Engineer: The target is a nucleotidyltransferase domain-containing protein from Nitrospirota: MQITKIDLRKYKKYWKEEALRSEVKKEKLRKDALKTAERLKDILIKNFSVKKIVIFGSVLQKGDFDENSDIDLAVEGLPKNAFFTALARLIMESPFEVDLKPIEDTSDLLRKRISQGKILYEKRNDS

The starting nanobody is: EVQLVESGGGVVQPGGSLRLSCAASGFTLSSYDMYWYRQAAGIERELIAAIFRDGDTYYVDSVKGRFTISRDNSENTMYLQMNSLRAEDTGLYYCARKNISIGDGGEGPDFYISWGQGTLVTVSS

The two are predicted to dock like this:
Amino acid sequence: MQITKIDLRKYKKYWKEEALRSEVKKEKLRKDALKTAERLKDILIKNFSVKKIVIFGSVLQKGDFDENSDIDLAVEGLPKNAFFTALARLIMESPFEVDLKPIEDTSDLLRKRISQGKILYEKRNDS
Amino acid sequence: EVQLVESGGGVVQPGGSLRLSCAASGFTLSSYDMYWYRQAAGIERELIAAIFRDGDTYYVDSVKGRFTISRDNSENTMYLQMNSLRAEDTGLYYCARKNISIGDGGEGPDFYISWGQGTLVTVSS
């Protein structure tokens, strides 16, 4: 009886299609997170006068970003007394969880991860 | 299914204290950043406190020094201890977790934040 062989083919096809749909959803989330990060960058520049913004972590790697992932941002030039205000503003404006780190005050391990990130903004030294 | 249930609200006099609770189900509370929001009449919900997965806490200036956010991982419950309450603290208090729907959500917080029903705090003489 060929029913078992046909059932296995339909089952394999179904799983392949579900896996592809999952990867497409994750890639859409990652792209939406990158768009959100650009908006968060603009908020930081406009309202907090930062010197440098770096995005890092899973958002930069296809397949690694999912519904439980954070937007990881590092900033340079954000005073300590403004940090909580800036973070609260980003949290309220983002559908994704946001992790904000001061570049000036990070561990060596975290600094290495930030250095492998992408610079979203760096203030020019115009003279 | 993610569910959040706030409790502990009530009527207190200025200078009084209340402790709010947020019981979480459907997820492990300590694995997520958790938030307290409040909503006064005619105003949008505002973030007032956060506790992050690593245990760091943040407060807006208007509650800093008076409110303390904490969690009990064995009870899967978050708390907001509110001391030195003022009339302007009156409002509906929500606990929240981001809960982003994959891909197809609409706009606004209701499409990416899980809220409880809120617990009412009234500060009046």

Analyst: Every structure and outcome here comes from comparing computed predictions, not from measurement.

Engineer: With each chain numbered sequentially, the binder's CDR2 Arg53 forms salt bridges with target Asp70 and Glu97. What does R53K do to affinity?

Analyst: It raises predicted affinity greatly, making this mutant the current lead. Lysine keeps both bridges and adds a hydrogen bond to the target's Asn68 backbone, while binder Asp33 and Leu47 also gain contacts. The smaller cation may fit this acidic spot better.

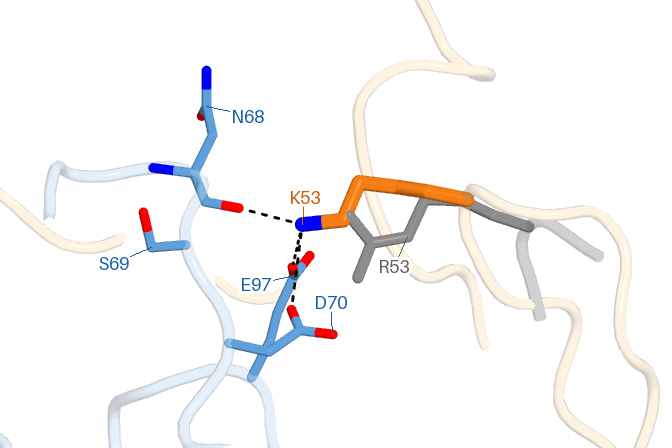
R53K, with the old side chain gray, the new one orange, and target Asn68, Asp70 and Glu97 blue. Each close-up shows one of several predicted models, with close polar atoms joined by dashes; the discussion ignores those that don't recur across predictions.

Engineer: Tyr35 in CDR1 rests against target Ile91. Does Y35S strengthen binding?

Analyst: No, predicted binding gets far weaker, and the binder cannot be placed reliably. Serine is probably too small to cover that hydrophobic helix residue.

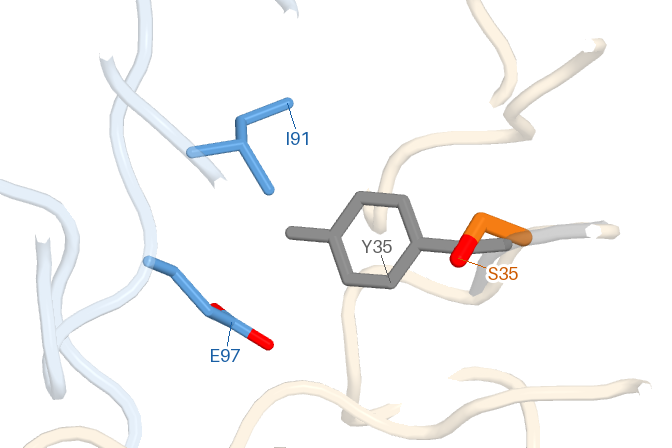
Y35S laid onto the lead's pose, near target Ile91 and Glu97.

Engineer: CDR1 Asp33 sits by the target's like-charged Asp70 and Glu97. In CDR3, Lys98 hydrogen-bonds to the target backbone at Ile91 and Ser94, while Ile102 has no stable partner. Does combining D33N, K98P and I102V gain or lose affinity?

Analyst: It loses much of its predicted affinity, leaving no convincing complex. Proline cannot make lysine's hydrogen bonds, though this mutant cannot assign blame to one mutation.

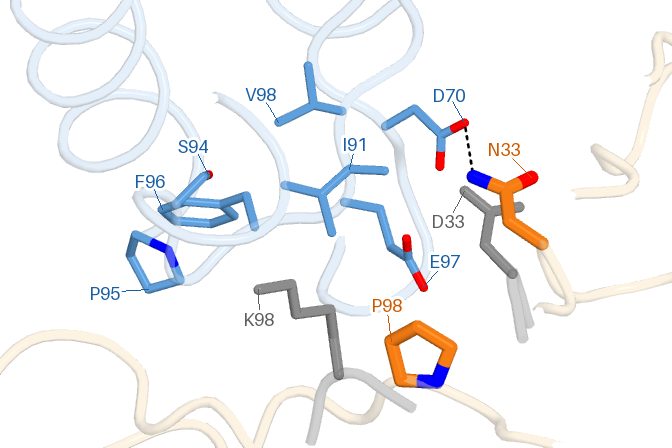
K98P and D33N near target Asp70, Ile91, Ser94 and Glu97.

Engineer: CDR3 Ile100 lies against target Glu67, Pro95 and Phe96. What does I100M do to affinity?

Analyst: It sharply reduces modelled affinity, and the binding position becomes uncertain. Flexible, unbranched methionine may fill this space between loops less snugly.

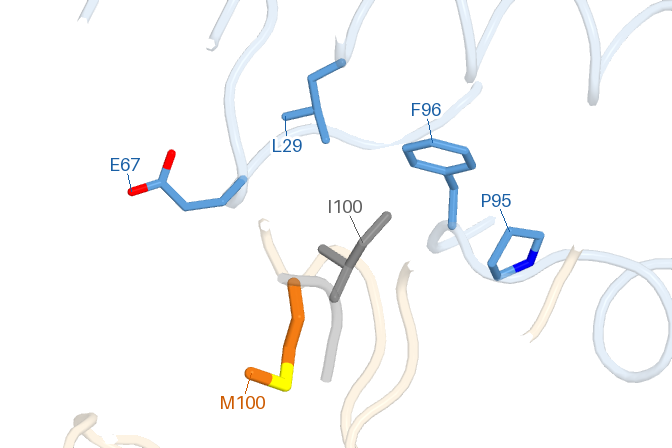
I100M beside target Glu67, Pro95 and Phe96.

Engineer: Binder Lys53 engages target Asn68, Asp70 and Glu97. Does K53N tighten the hold?

Analyst: No, computed binding is much weaker, with no dependable arrangement. Asparagine is neutral, so losing the salt bridges is the likely cause.

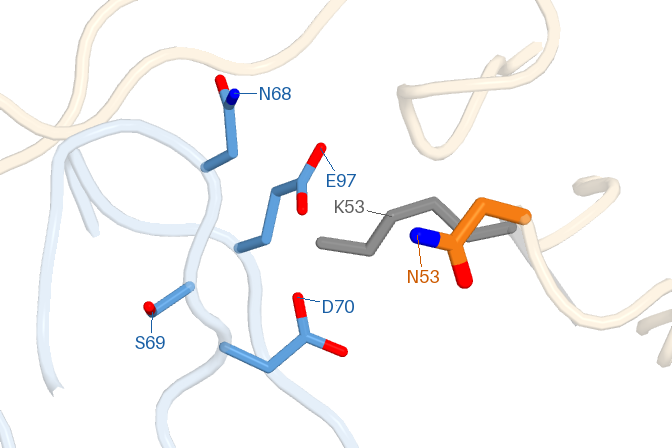
K53N laid onto the lead's pose, near target Asn68, Asp70 and Glu97.

Engineer: Does K53E, replacing that same bridging lysine, gain or lose affinity?

Analyst: It loses heavily in the prediction, and no clear docking emerges. The target's Asp70 and Glu97 would presumably repel glutamate.

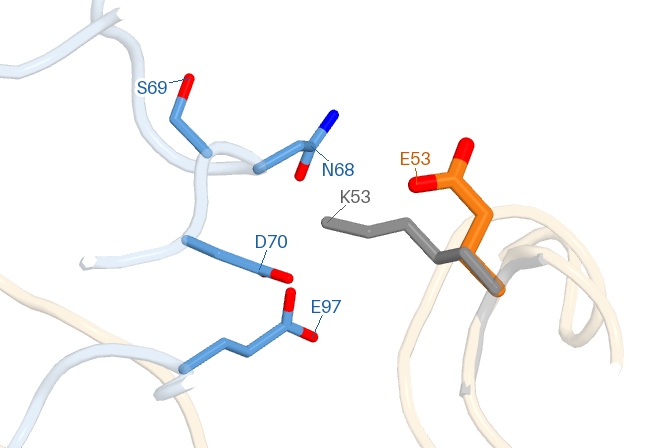
K53E laid onto the lead's pose, near target Asn68, Asp70 and Glu97.

Engineer: Besides bonding to the target backbone, binder Lys98 leans on target Phe96 and Glu97. How does K98Y affect affinity?

Analyst: It greatly reduces predicted affinity, leaving the complex unresolved. A bulky ring probably cannot replace an ammonium group that reaches several backbone carbonyls.

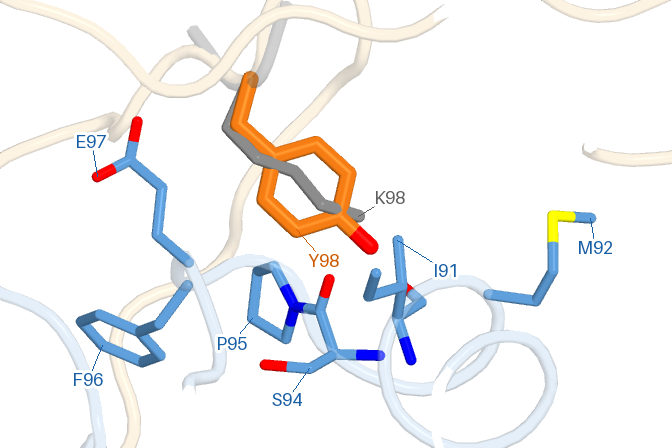
K98Y laid onto the lead's pose, near target Ile91, Ser94, Phe96 and Glu97.

Engineer: Take K53R, I100L and I102Y together. The binder's Lys53 bridges the acidic pair, Ile100 meets target Glu67, Pro95 and Phe96, and Ile102 lacks a steady contact. Is binding stronger?

Analyst: No, it is predicted to be far weaker. Arginine keeps target Asn68 and Asp70 but loses the Glu97 bridge. Leucine retains isoleucine's partners and adds target Leu29, while tyrosine only grazes target Lys25 and Lys28. Restoring arginine is a plausible culprit, given the first mutant, but it is not isolated here.

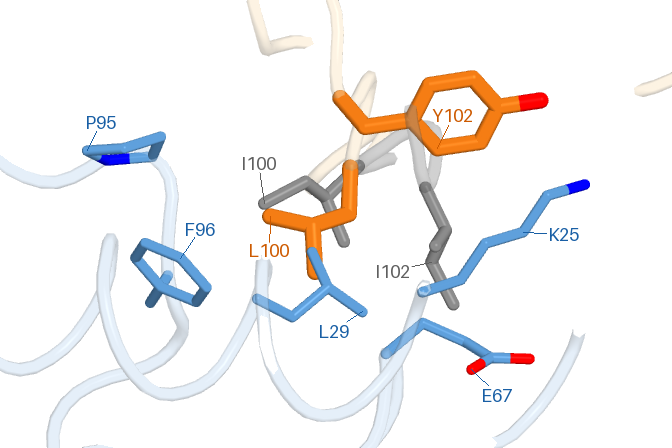
I100L and I102Y near target Lys25, Leu29, Glu67, Pro95 and Phe96.

Engineer: K53A trims away the binder side chain that reaches target Asp70 and Glu97. Is affinity gained or lost?

Analyst: Lost, by a wide computed margin, with no trustworthy placement. Together with asparagine and glutamate, alanine suggests this position needs a positive charge.

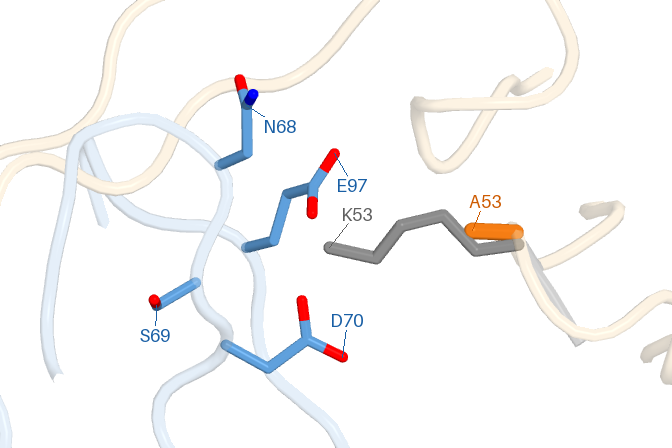
K53A laid onto the lead's pose, near target Asn68, Asp70 and Glu97.

Engineer: What does I100L alone do, where binder Ile100 touches target Glu67, Pro95 and Phe96?

Analyst: It raises predicted affinity and joins R53K in the current lead. Leucine touches the same residues, so the contacts don't explain the gain, though its branching may fit better.

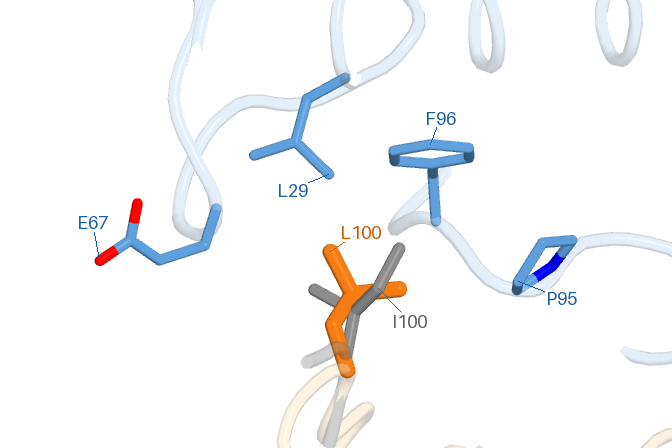
I100L beside target Glu67, Pro95 and Phe96.

Engineer: CDR2 Asp54 lies near another acid, target Asp99. Does D54G strengthen binding?

Analyst: No, modelled binding weakens. Glycine makes no lasting contact, while binder Leu47 picks up target Ile91. These changes don't account for the loss; perhaps glycine loosens the loop.

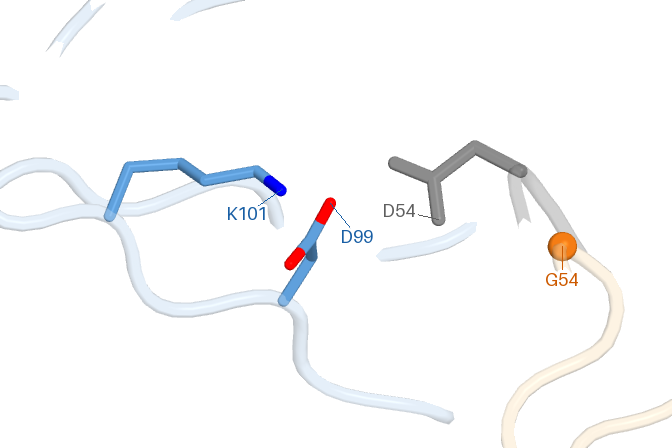
D54G near target Asp99 and Lys101.

Engineer: Binder Asp33 still faces target Asp70 and Glu97. In CDR3, Pro109 touches target Met92 and Phe111 has no consistent partner. Does the D33N, P109I and F111Y mutant gain or lose affinity?

Analyst: It gains predicted affinity, and all three mutations enter the current lead. Asparagine hydrogen-bonds to both acids, and isoleucine settles against target Asp32, Pro95 and Phe96. Tyrosine bonds to the target's Met92 backbone and covers Ser94 and Pro95. Target Glu97 gains a hydrogen bond from binder Tyr35 but loses its bridge to binder Lys53, and binder Tyr32 loses its bond to target Asn68. Less repulsion and broader packing may both help, but their shares cannot be separated.

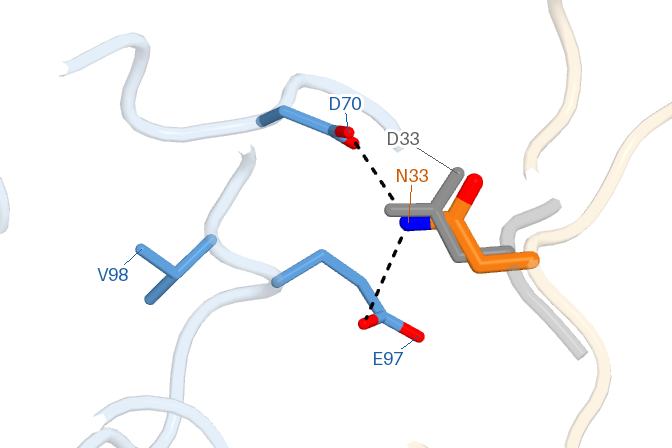
D33N beside target Asp70, Glu97 and Val98.

Engineer: Binder Leu100 sits on target Glu67, Pro95 and Phe96. What does L100N do to affinity?

Analyst: It reduces expected affinity. Asparagine holds none of those partners steadily, and new contacts elsewhere in CDR3 don't compensate. A polar amide probably suits the proline and phenylalanine rings poorly.

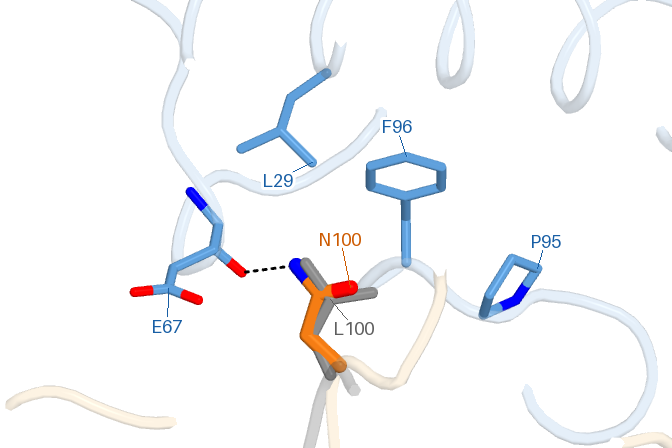
L100N near target Glu67, Pro95 and Phe96.

Engineer: CDR1 Tyr32 brushes target Asn68, CDR2 Tyr59 skims target Phe84, and binder Leu100 occupies the patch just described. Do Y32L, Y59G and L100M together strengthen the hold?

Analyst: No, predicted binding gets weaker. The new leucine has no firm contact, glycine still skims Phe84, and methionine keeps target Glu67 and Phe96 but misses Pro95. That fits methionine's earlier result, although either tyrosine could matter too.

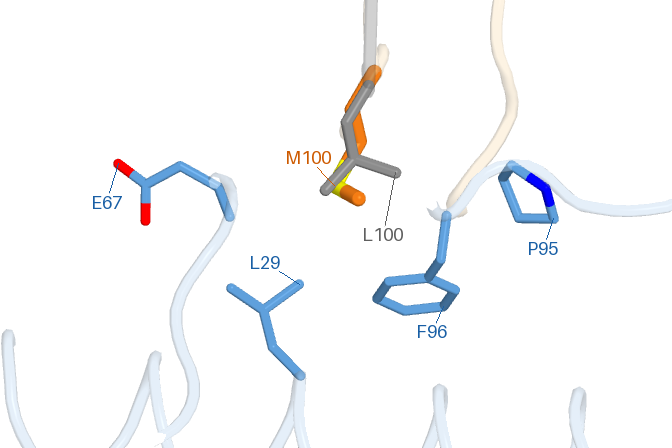
L100M near target Glu67, Pro95 and Phe96.

Engineer: Binder Lys98 now bonds to the target backbone at Ile91, Ser94 and Phe96, while binder Leu100 and Ile109 share target Pro95 and Phe96. Does combining K98Q, L100V and I109M gain or lose affinity?

Analyst: It loses a great deal of computed affinity. Glutamine bonds to the target backbone at Ser94 and Glu97, valine reaches only target Glu67, and methionine shifts to target Lys28 and Leu29. Binder Tyr111 also loses its hydrogen bond. Together, the mutations seem to release the loop around target Pro95.

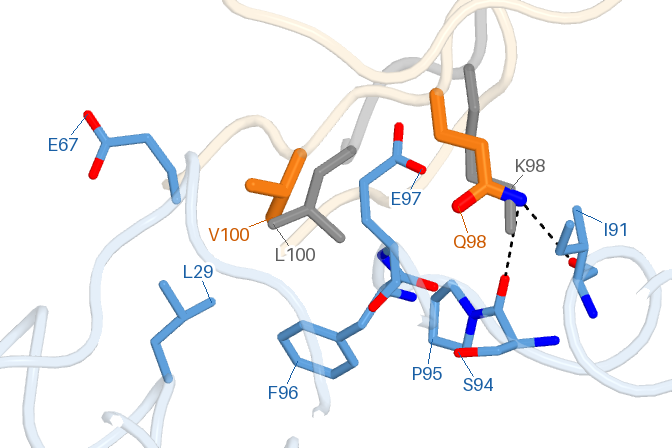
K98Q and L100V near target Glu67, Ile91, Ser94, Pro95, Phe96 and Glu97.

Engineer: What does K98P alone do, replacing the lysine that makes those backbone bonds?

Analyst: It reduces predicted affinity steeply, and no credible complex remains. Proline donates no hydrogen bonds and may also distort CDR3.

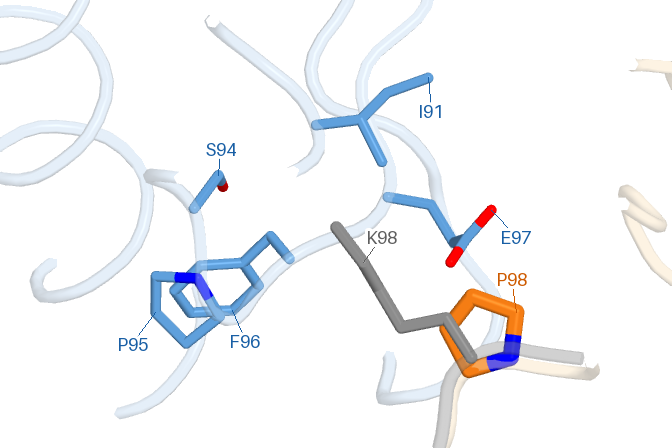
K98P near target Ile91, Ser94, Phe96 and Glu97.

Engineer: Which design ranks highest overall?

Analyst: The current lead, carrying D33N, R53K, I100L, P109I and F111Y. It is predicted to bind far better than the start, with a confidently modelled interface: EVQLVESGGGVVQPGGSLRLSCAASGFTLSSYNMYWYRQAAGIERELIAAIFKDGDTYYVDSVKGRFTISRDNSENTMYLQMNSLRAEDTGLYYCARKNLSIGDGGEGIDYYISWGQGTLVTVSS

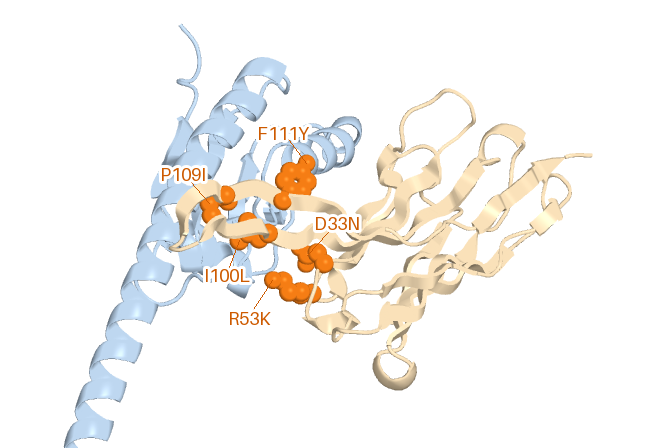
The final complex, with the target pale blue, the binder pale orange and side chains that differ from the start as orange spheres.

Engineer: What does this target want from a binder?

Analyst: At the target's acidic Asp70 and Glu97, the predictions favor lysine at binder position 53. Along the target stretch from Ile91 to Phe96, they favor lysine at 98 for backbone hydrogen bonds, with leucine at 100 and tyrosine at 35 for packing. Binder Asn33, Ile109 and Tyr111 are supported only as a group.

In the final model, binder Leu47, Phe52, Tyr58 and Val60 also cover the hydrophobic target helix around Phe84 and Leu87, though no mutant tests them. Binder Asp54 and Asp56 pair with target Lys101, so an acid near a like charge may still be useful.

The predictions argue against neutralizing or reversing the charge at binder position 53, putting proline or tyrosine at 98, using methionine or asparagine at 100, shrinking Tyr35 to serine, or replacing Asp54 with glycine.